User: Which surface of the target does this binder cover? The target is an SCP2 domain-containing protein from Gammaproteobacteria, paired with an 84-residue minibinder.

Target: MANPIIEKLQARFDTSAAQDMDDVFQFLFDDTDDYYLIVKNGNLDVKQGEHDDPSVTLSMSTDTLKGIMNGEVNGMTAFMTGKLKASGNVMLATKLTSLFPTT

Starting binder: SEEAREMEEHAEELEEKKKEVRKAGKEGSEKKIRETMEKVRKLLLRALQIRRDDKSIAKQMNEFLDRGRELHKEAMRYIAEINQ

The predicted pose of the binder on its target:
């Protein structure tokens, strides 16, 4: 079945913000299936599962992701409190709000 | 490199904030601890803006972020002690 948070990400994707990117964002959720996002040259491809070599791996609950996407949860605060775990090229996590803007 | 130098400067600043948290913890000042940790949060965000063109900078960034998270744990322990 469609995952609402993933559908929300796809609907918000900003192709302009993705123009010079060639990166894979691995999302590991504790409360739903895992997904990875391939962001390449302004395009977004969403796959269920785990990628063999992601650029960054982000672990969190879907509620935490919703809060970050809606501006209700500060991403760095989520990292410092352990609600968000990040490995790999963690700077890419700071691009999520530009790639998937709330408005 | 300039990026490595910037990482070193941020690491030095984080160490100073760690000293501030420990001092405030010994003084029993929850307010000062929380104010300092807000500065730490902003410091981590500034450090994330450093360009990471090679693996050594990316590794330094991950270690720096882990140190910031460990400082947050330490700050919360002080606050718990103050409030018991």
């Amino acid at each position: 079945m469609a995952n609402p948070i993933i559908e929300k990400l796809q609907a918000r994707f900003d192709t302009s913000a993705a123009q010079d990117m060639d990166d894979v964002f691995q999302f590991l959720f504790d409360d739903t299936d895992d997904y990875y996002l391939i962001v390449k040259n302004g395009n977004l491809d969403v796959k269920q599962g785990e990628h063999d070599d992601p650029s960054v791996t982000l672990s969190m609950s879907t509620d935490t992701l919703k809060g970050i996407m809606n501006g209700e949860v500060n991403g760095m605060t989520a990292f410092m409190t352990g609600k968000l775990k990040a490995s790999g090229n963690v700077m890419l996590a700071t691009k999520l709000t530009s790639l998937f803007p709330t408005t | 490199s300039e990026e490595a130098r910037e990482m070193e400067e941020h690491a030095e600043e984080l160490e100073e904030k760690k000293k501030e948290v420990r001092k405030a913890g010994k003084e029993g000042s929850e307010k000062k601890i929380r104010e300092t940790m807000e500065k730490v949060r902003k410091l981590l965000l500034r450090a994330l803006q450093i360009r990471r063109d090679d693996k050594s900078i990316a590794k330094q960034m991950n270690e720096f972020l882990d140190r910031g998270r460990e400082l947050h744990k330490e700050a919360m322990r002080y606050i718990a002690e103050i409030n018991q």

Expert: It covers a largely helical, methionine-rich patch, including target Met76, Phe79, Met80, Val90 and Met91, using its second and third helices. Every structure here is predicted, and each verdict on binding is computed from those structures rather than measured. Each binder mutant is compared with the baseline, the best design so far.

User: What does methionine in place of Arg52 do? That loop arginine rests against target Met91.

Expert: Predicted binding is essentially unchanged, so the baseline stays. Methionine keeps the contact, suggesting that it needs no charge.

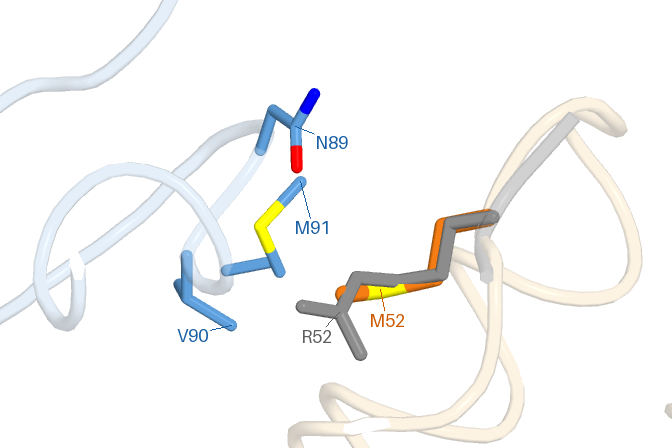
Methionine (orange) in place of Arg52 (gray), beside target Asn89, Val90 and Met91 (blue). Dashes in these pictures mark polar contacts in a single prediction; the text goes by what most predictions agree on, which may be fewer bonds.

User: And alanine in place of Arg52, with methionine in place of Arg69, which meets target Phe79 and Met80 from helix 3?

Expert: The pair is predicted to diminish binding sharply. No reliable binding pose emerges, and either substitution could be responsible.

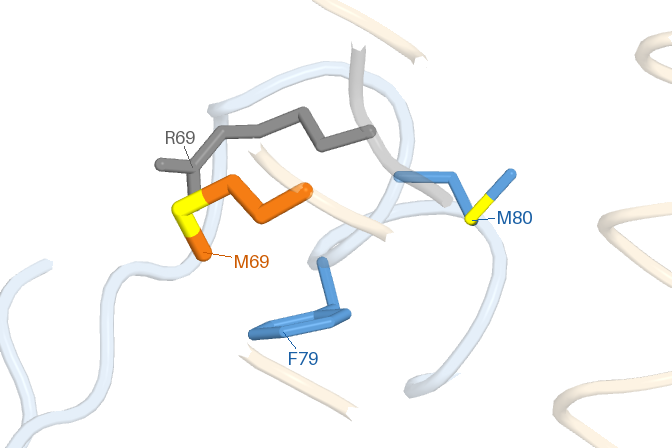
Methionine in place of Arg69, near target Phe79 and Met80.

User: What about tyrosine in place of Leu45 and tryptophan in place of Leu65? The first leucine touches target Met76 from helix 2; the second, target Phe79 and Val90 from helix 3.

Expert: Predicted binding diminishes greatly, leaving the binder's placement uncertain. One of the larger rings may not fit.

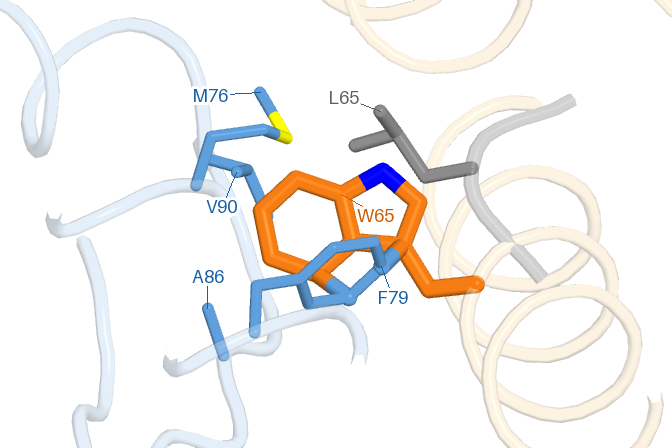
Tryptophan in place of Leu65, among target Met76, Phe79 and Val90.

User: Leu48, on helix 2, lies against target Val90 and Thr94. How does glutamine in its place fare?

Expert: This substitution alone is predicted to diminish binding severely, with no dependable model of the complex. Burying a polar amide there is probably costly.

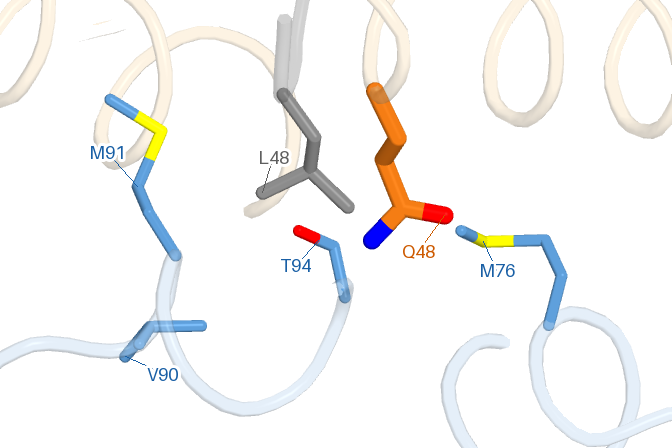
Glutamine in place of Leu48, near target Val90, Met91 and Thr94.

User: What about tyrosine in place of Leu45 by itself, next to target Met76?

Expert: It is predicted to boost binding and becomes the baseline. Tyrosine only grazes target Met76, while binder Val40 gains contact with target Met80, so a small shift in seating may help. The result also implicates tryptophan at position 65 in the earlier pair's loss.

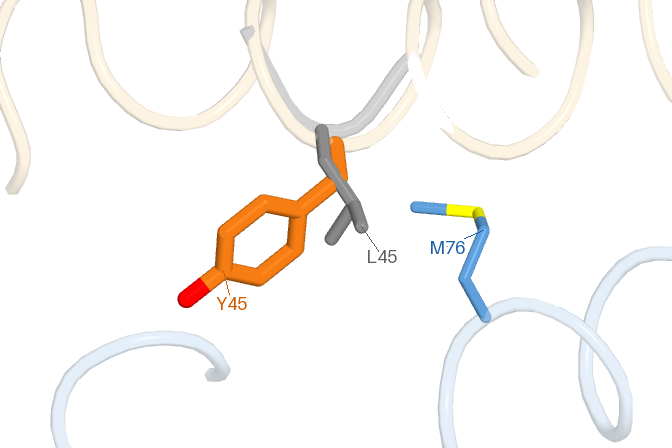
Tyrosine in place of Leu45, beside target Met76.

User: Consider valine in place of Asp54, a loop residue skimming target Met91, with tyrosine in place of Arg69, over target Phe79 and Met80.

Expert: Together they are expected to diminish binding greatly. With no trustworthy pose, contacts cannot explain why.

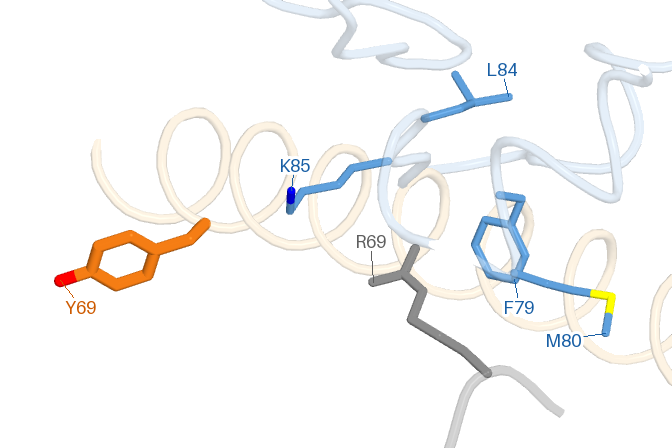
Tyrosine in place of Arg69, overlaid on the baseline pose near target Phe79 and Met80.

User: And phenylalanine in place of Leu44, with tyrosine in place of Arg52? The helix 2 leucine presses on target Met76 and Met80; the arginine now just brushes target Asn89, Met91 and Leu92.

Expert: Predicted binding diminishes steeply, and no convincing arrangement appears. Either aromatic ring might crowd the interface.

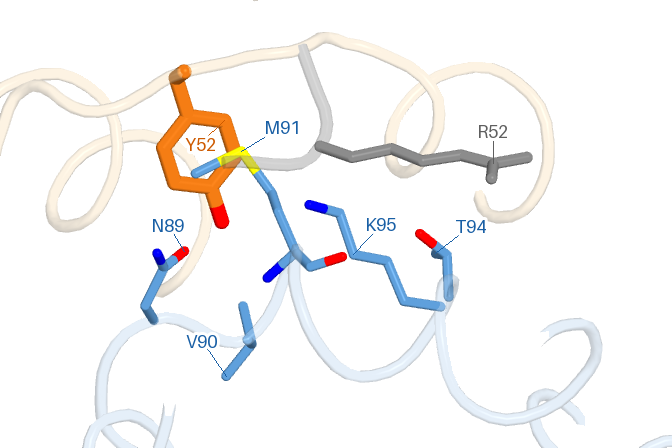
Tyrosine in place of Arg52, overlaid on the baseline pose near target Asn89 and Met91.

User: What of glutamine in place of Arg51 and serine in place of Arg52? Both loop arginines have only glancing contacts, including with target Met91.

Expert: This mutant is predicted to boost binding greatly, and both substitutions carry forward. Gln51 hydrogen-bonds to target Thr94 and Ser52 settles against target Met91, although binder Val40 loses target Met80 and binder Leu48 loses target Met76. Shorter, neutral side chains may let the loop sit closer, but neither can be credited alone.

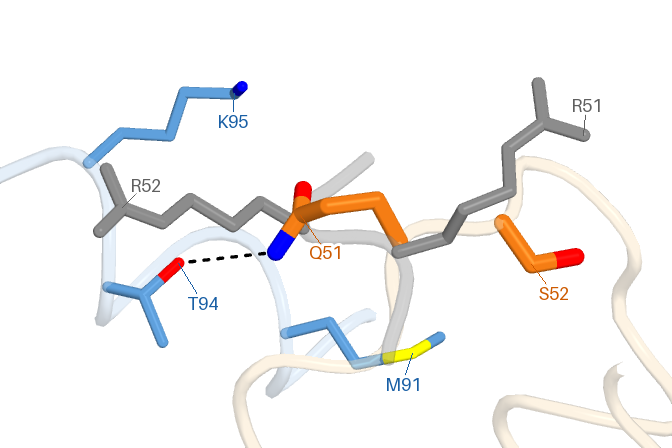
Glutamine and serine in place of Arg51 and Arg52, near target Met91 and Thr94, with the old binder overlaid on the new pose.

User: How about asparagine in place of that Gln51, with valine in place of Asn62? From helix 3, Asn62 hydrogen-bonds to the backbone of target Gly88 and touches target Val90.

Expert: They are predicted to diminish binding heavily, and the pose is unresolved. Both hydrogen bonds may be lost, since asparagine has less reach and valine's side chain cannot form one.

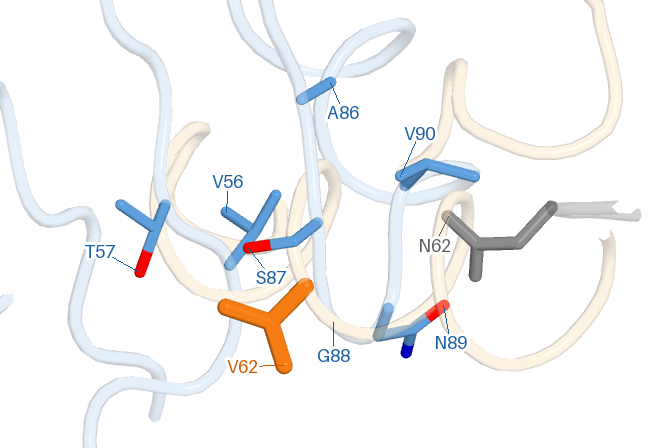
Valine in place of Asn62, overlaid on the baseline pose near target Gly88 and Val90.

User: And glutamate in place of Tyr45, with tyrosine in place of His72? Tyr45 grazes target Met76, while His72, on helix 3, contacts target Met80 and Thr81.

Expert: A predicted boost in binding makes this the baseline. Glu45 hydrogen-bonds to target Asn74 and lies along target Met76, which binder Leu65 now reaches too. Tyr72 keeps the histidine's partners. The added bond or the larger ring could explain the gain.

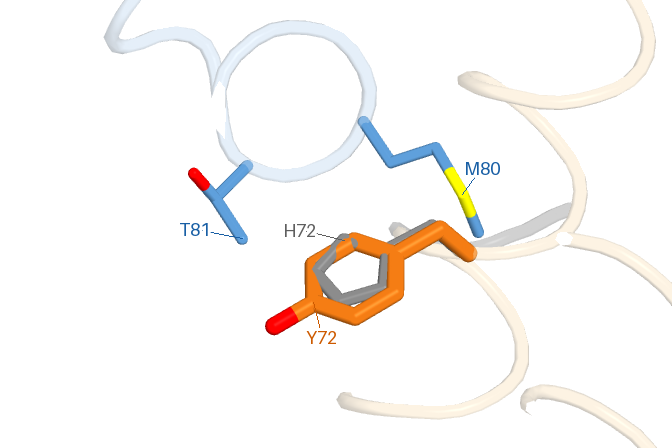
Tyrosine in place of His72, beside target Met80 and Thr81.

User: What happens with arginine in place of Leu44, against target Met76 and Met80?

Expert: Binding is predicted to diminish drastically, with no credible pose. The two methionines probably accommodate a long, charged side chain poorly.

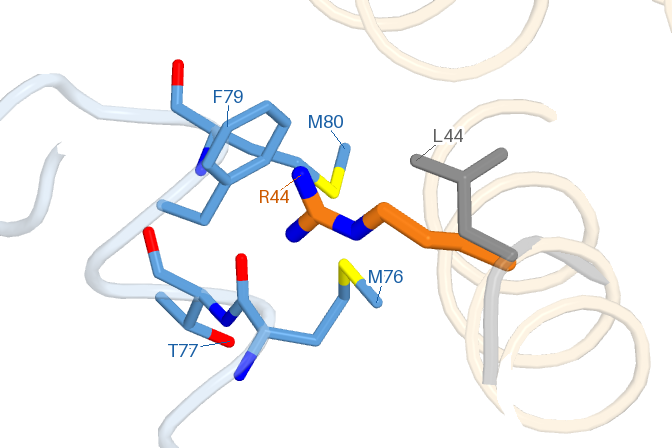
Arginine in place of Leu44, overlaid on the baseline pose near target Met76 and Met80.

User: Take lysine in place of Leu48 and arginine in place of Tyr72. The leucine now contacts target Val90, Met91 and Thr94; the tyrosine, target Met80 and Thr81.

Expert: That is predicted to diminish binding markedly, and the binder cannot be placed reliably. Charge on a nonpolar surface is a plausible cause, echoing polar glutamine at position 48, though either substitution may contribute.

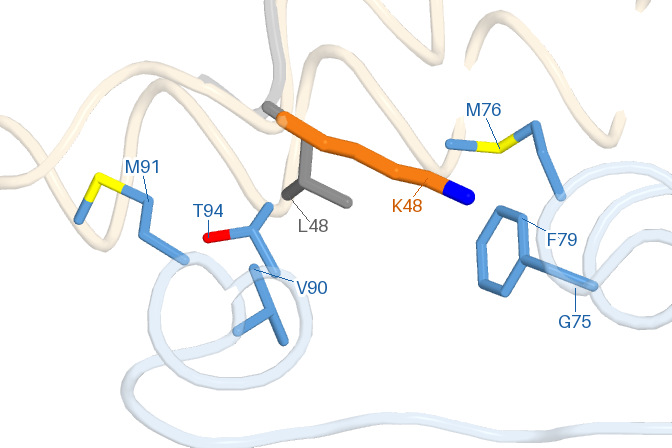
Lysine in place of Leu48, overlaid on the baseline pose near target Val90, Met91 and Thr94.

User: What about phenylalanine in place of Glu45, the partner of target Asn74 and Met76, with serine in place of Gln49, which skims target Thr94 from helix 2?

Expert: Predicted binding diminishes. The hydrogen bond disappears, Phe45 scarcely reaches target Met76, and binder Leu65 loses that methionine. Ser49 still skims target Thr94, so position 45 seems the likelier cause.

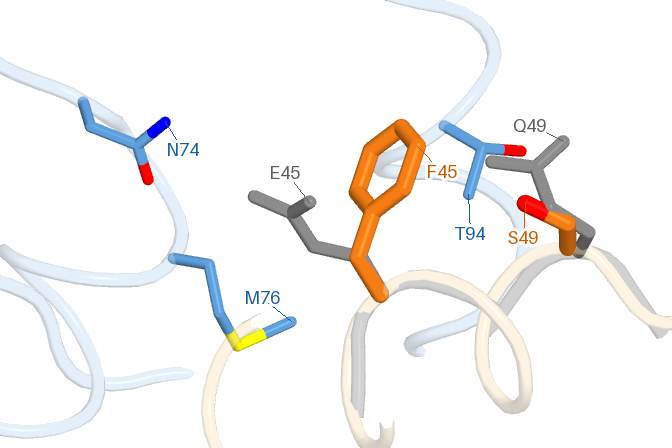
Phenylalanine and serine in place of Glu45 and Gln49, near target Asn74, Met76 and Thr94.

User: And tyrosine in place of Ala58, with phenylalanine in place of Arg69? The helix 3 alanine lightly touches target Gly88, Asn89 and Met91; the arginine covers target Phe79 and Met80.

Expert: The combination is predicted to diminish binding greatly. Yet Tyr58 fits against the alanine's neighbours and hydrogen-bonds to target Asn89, and Phe69 retains the arginine's partners. Binder Leu65 loses target Met76, but the contacts do not explain so large a drop.

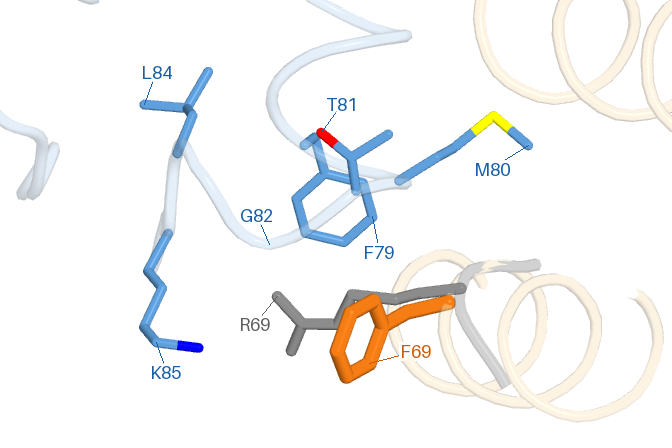
Phenylalanine in place of Arg69, near target Phe79 and Met80.

User: Ile50, in the loop, leans on target Met91. What does leucine in its place do?

Expert: Predicted binding holds about level, so the baseline keeps isoleucine. The similarly hydrophobic leucine preserves that contact, though binder Leu65 slips off target Met76.

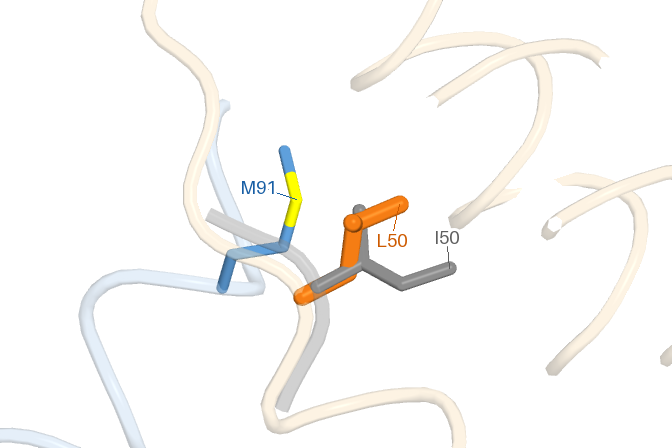
Leucine in place of Ile50, beside target Met91.

User: How about glutamate in place of Ser52, which now only brushes target Asn89 and Met91, and tyrosine in place of Asn62, the partner of target Gly88 and Val90?

Expert: Expected binding diminishes sharply. Glu52 hardly meets target Met91, and Tyr62 keeps target Val90 without the backbone hydrogen bond. Binder Gln51 also loses its bond to target Thr94, so missing polar anchors may be the reason.

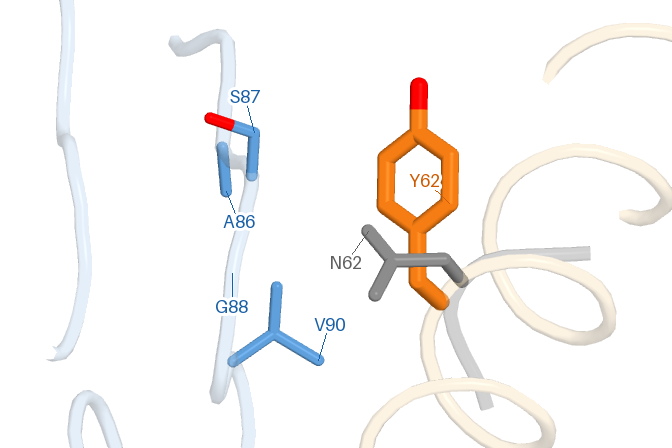
Tyrosine in place of Asn62, near target Gly88 and Val90.

User: And aspartate in place of Leu48, with alanine in place of Ile50? Both old residues contact target Met91, and the leucine also meets target Val90 and Thr94.

Expert: These are predicted to diminish binding severely. Asp48 sits against target Met76 and Thr94, while Ala50 scarcely reaches target Met91. Binder Gln51 loses its hydrogen bond, and binder Ile57 and Met61 lose target Met91 and Val90, respectively. The hydrophobic cluster appears to loosen.

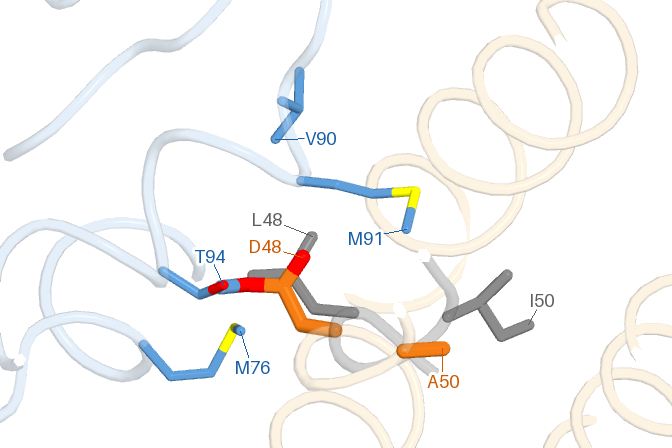
Aspartate and alanine in place of Leu48 and Ile50, near target Met76, Val90, Met91 and Thr94.

User: What of glycine in place of Leu44, against target Met76 and Met80, with leucine in place of Ile50, against target Met91?

Expert: This mutant is predicted to diminish binding. Gly44 just grazes target Met76, which binder Leu48 picks up, and Leu50 retains target Met91. Since leucine at 50 is neutral alone, glycine is probably responsible, removing packing and perhaps destabilizing the helix.

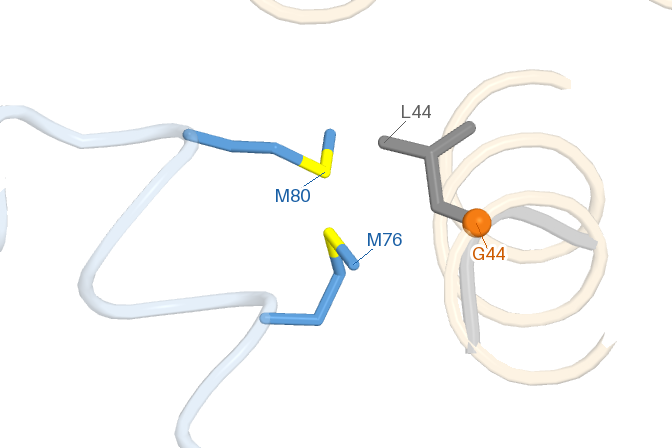
Glycine in place of Leu44, near target Met76 and Met80.

User: Which design ranks highest, and what does this target want?

Expert: The baseline carrying Glu45, Gln51, Ser52 and Tyr72 leads, with predicted binding far above the start: SEEAREMEEHAEELEEKKKEVRKAGKEGSEKKIRETMEKVRKLLERALQIQSDDKSIAKQMNEFLDRGRELYKEAMRYIAEINQ

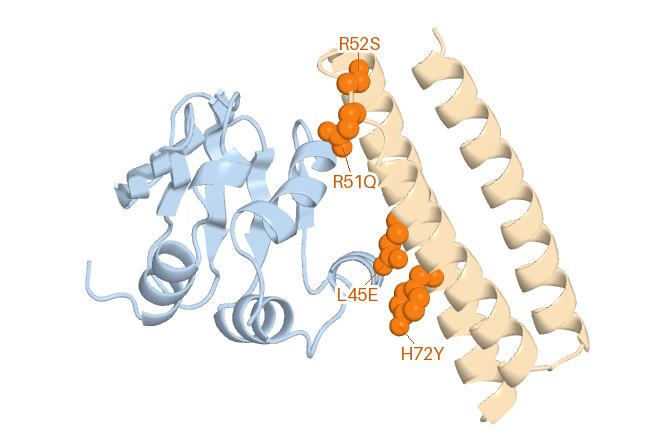
The whole final complex, with the target pale blue, the binder pale orange and side chains that differ from the start as orange spheres.

The predictions favor a leucine-lined centre: binder Leu44 on target Met76 and Met80, binder Leu48 on target Val90, Met91 and Thr94, and binder Leu65 on target Met76, Phe79 and Val90. Isoleucine or leucine at 50 joins binder Ile57 and Met61 around target Met91, while binder Arg41, Arg69 and Tyr72 flank target Met80.

Around that centre they favor hydrogen bonds from binder Glu45, Gln51 and Asn62 to target Asn74, Thr94 and the Gly88 backbone, respectively, with serine at 52, though this evidence comes from paired substitutions.

They disfavor polar or charged side chains at binder position 48, arginine or glycine at 44, and probably tryptophan at 65. Asn62 and Arg69 seem safest retained: every mutant replacing either has much weaker predicted binding, though each also carries a second substitution.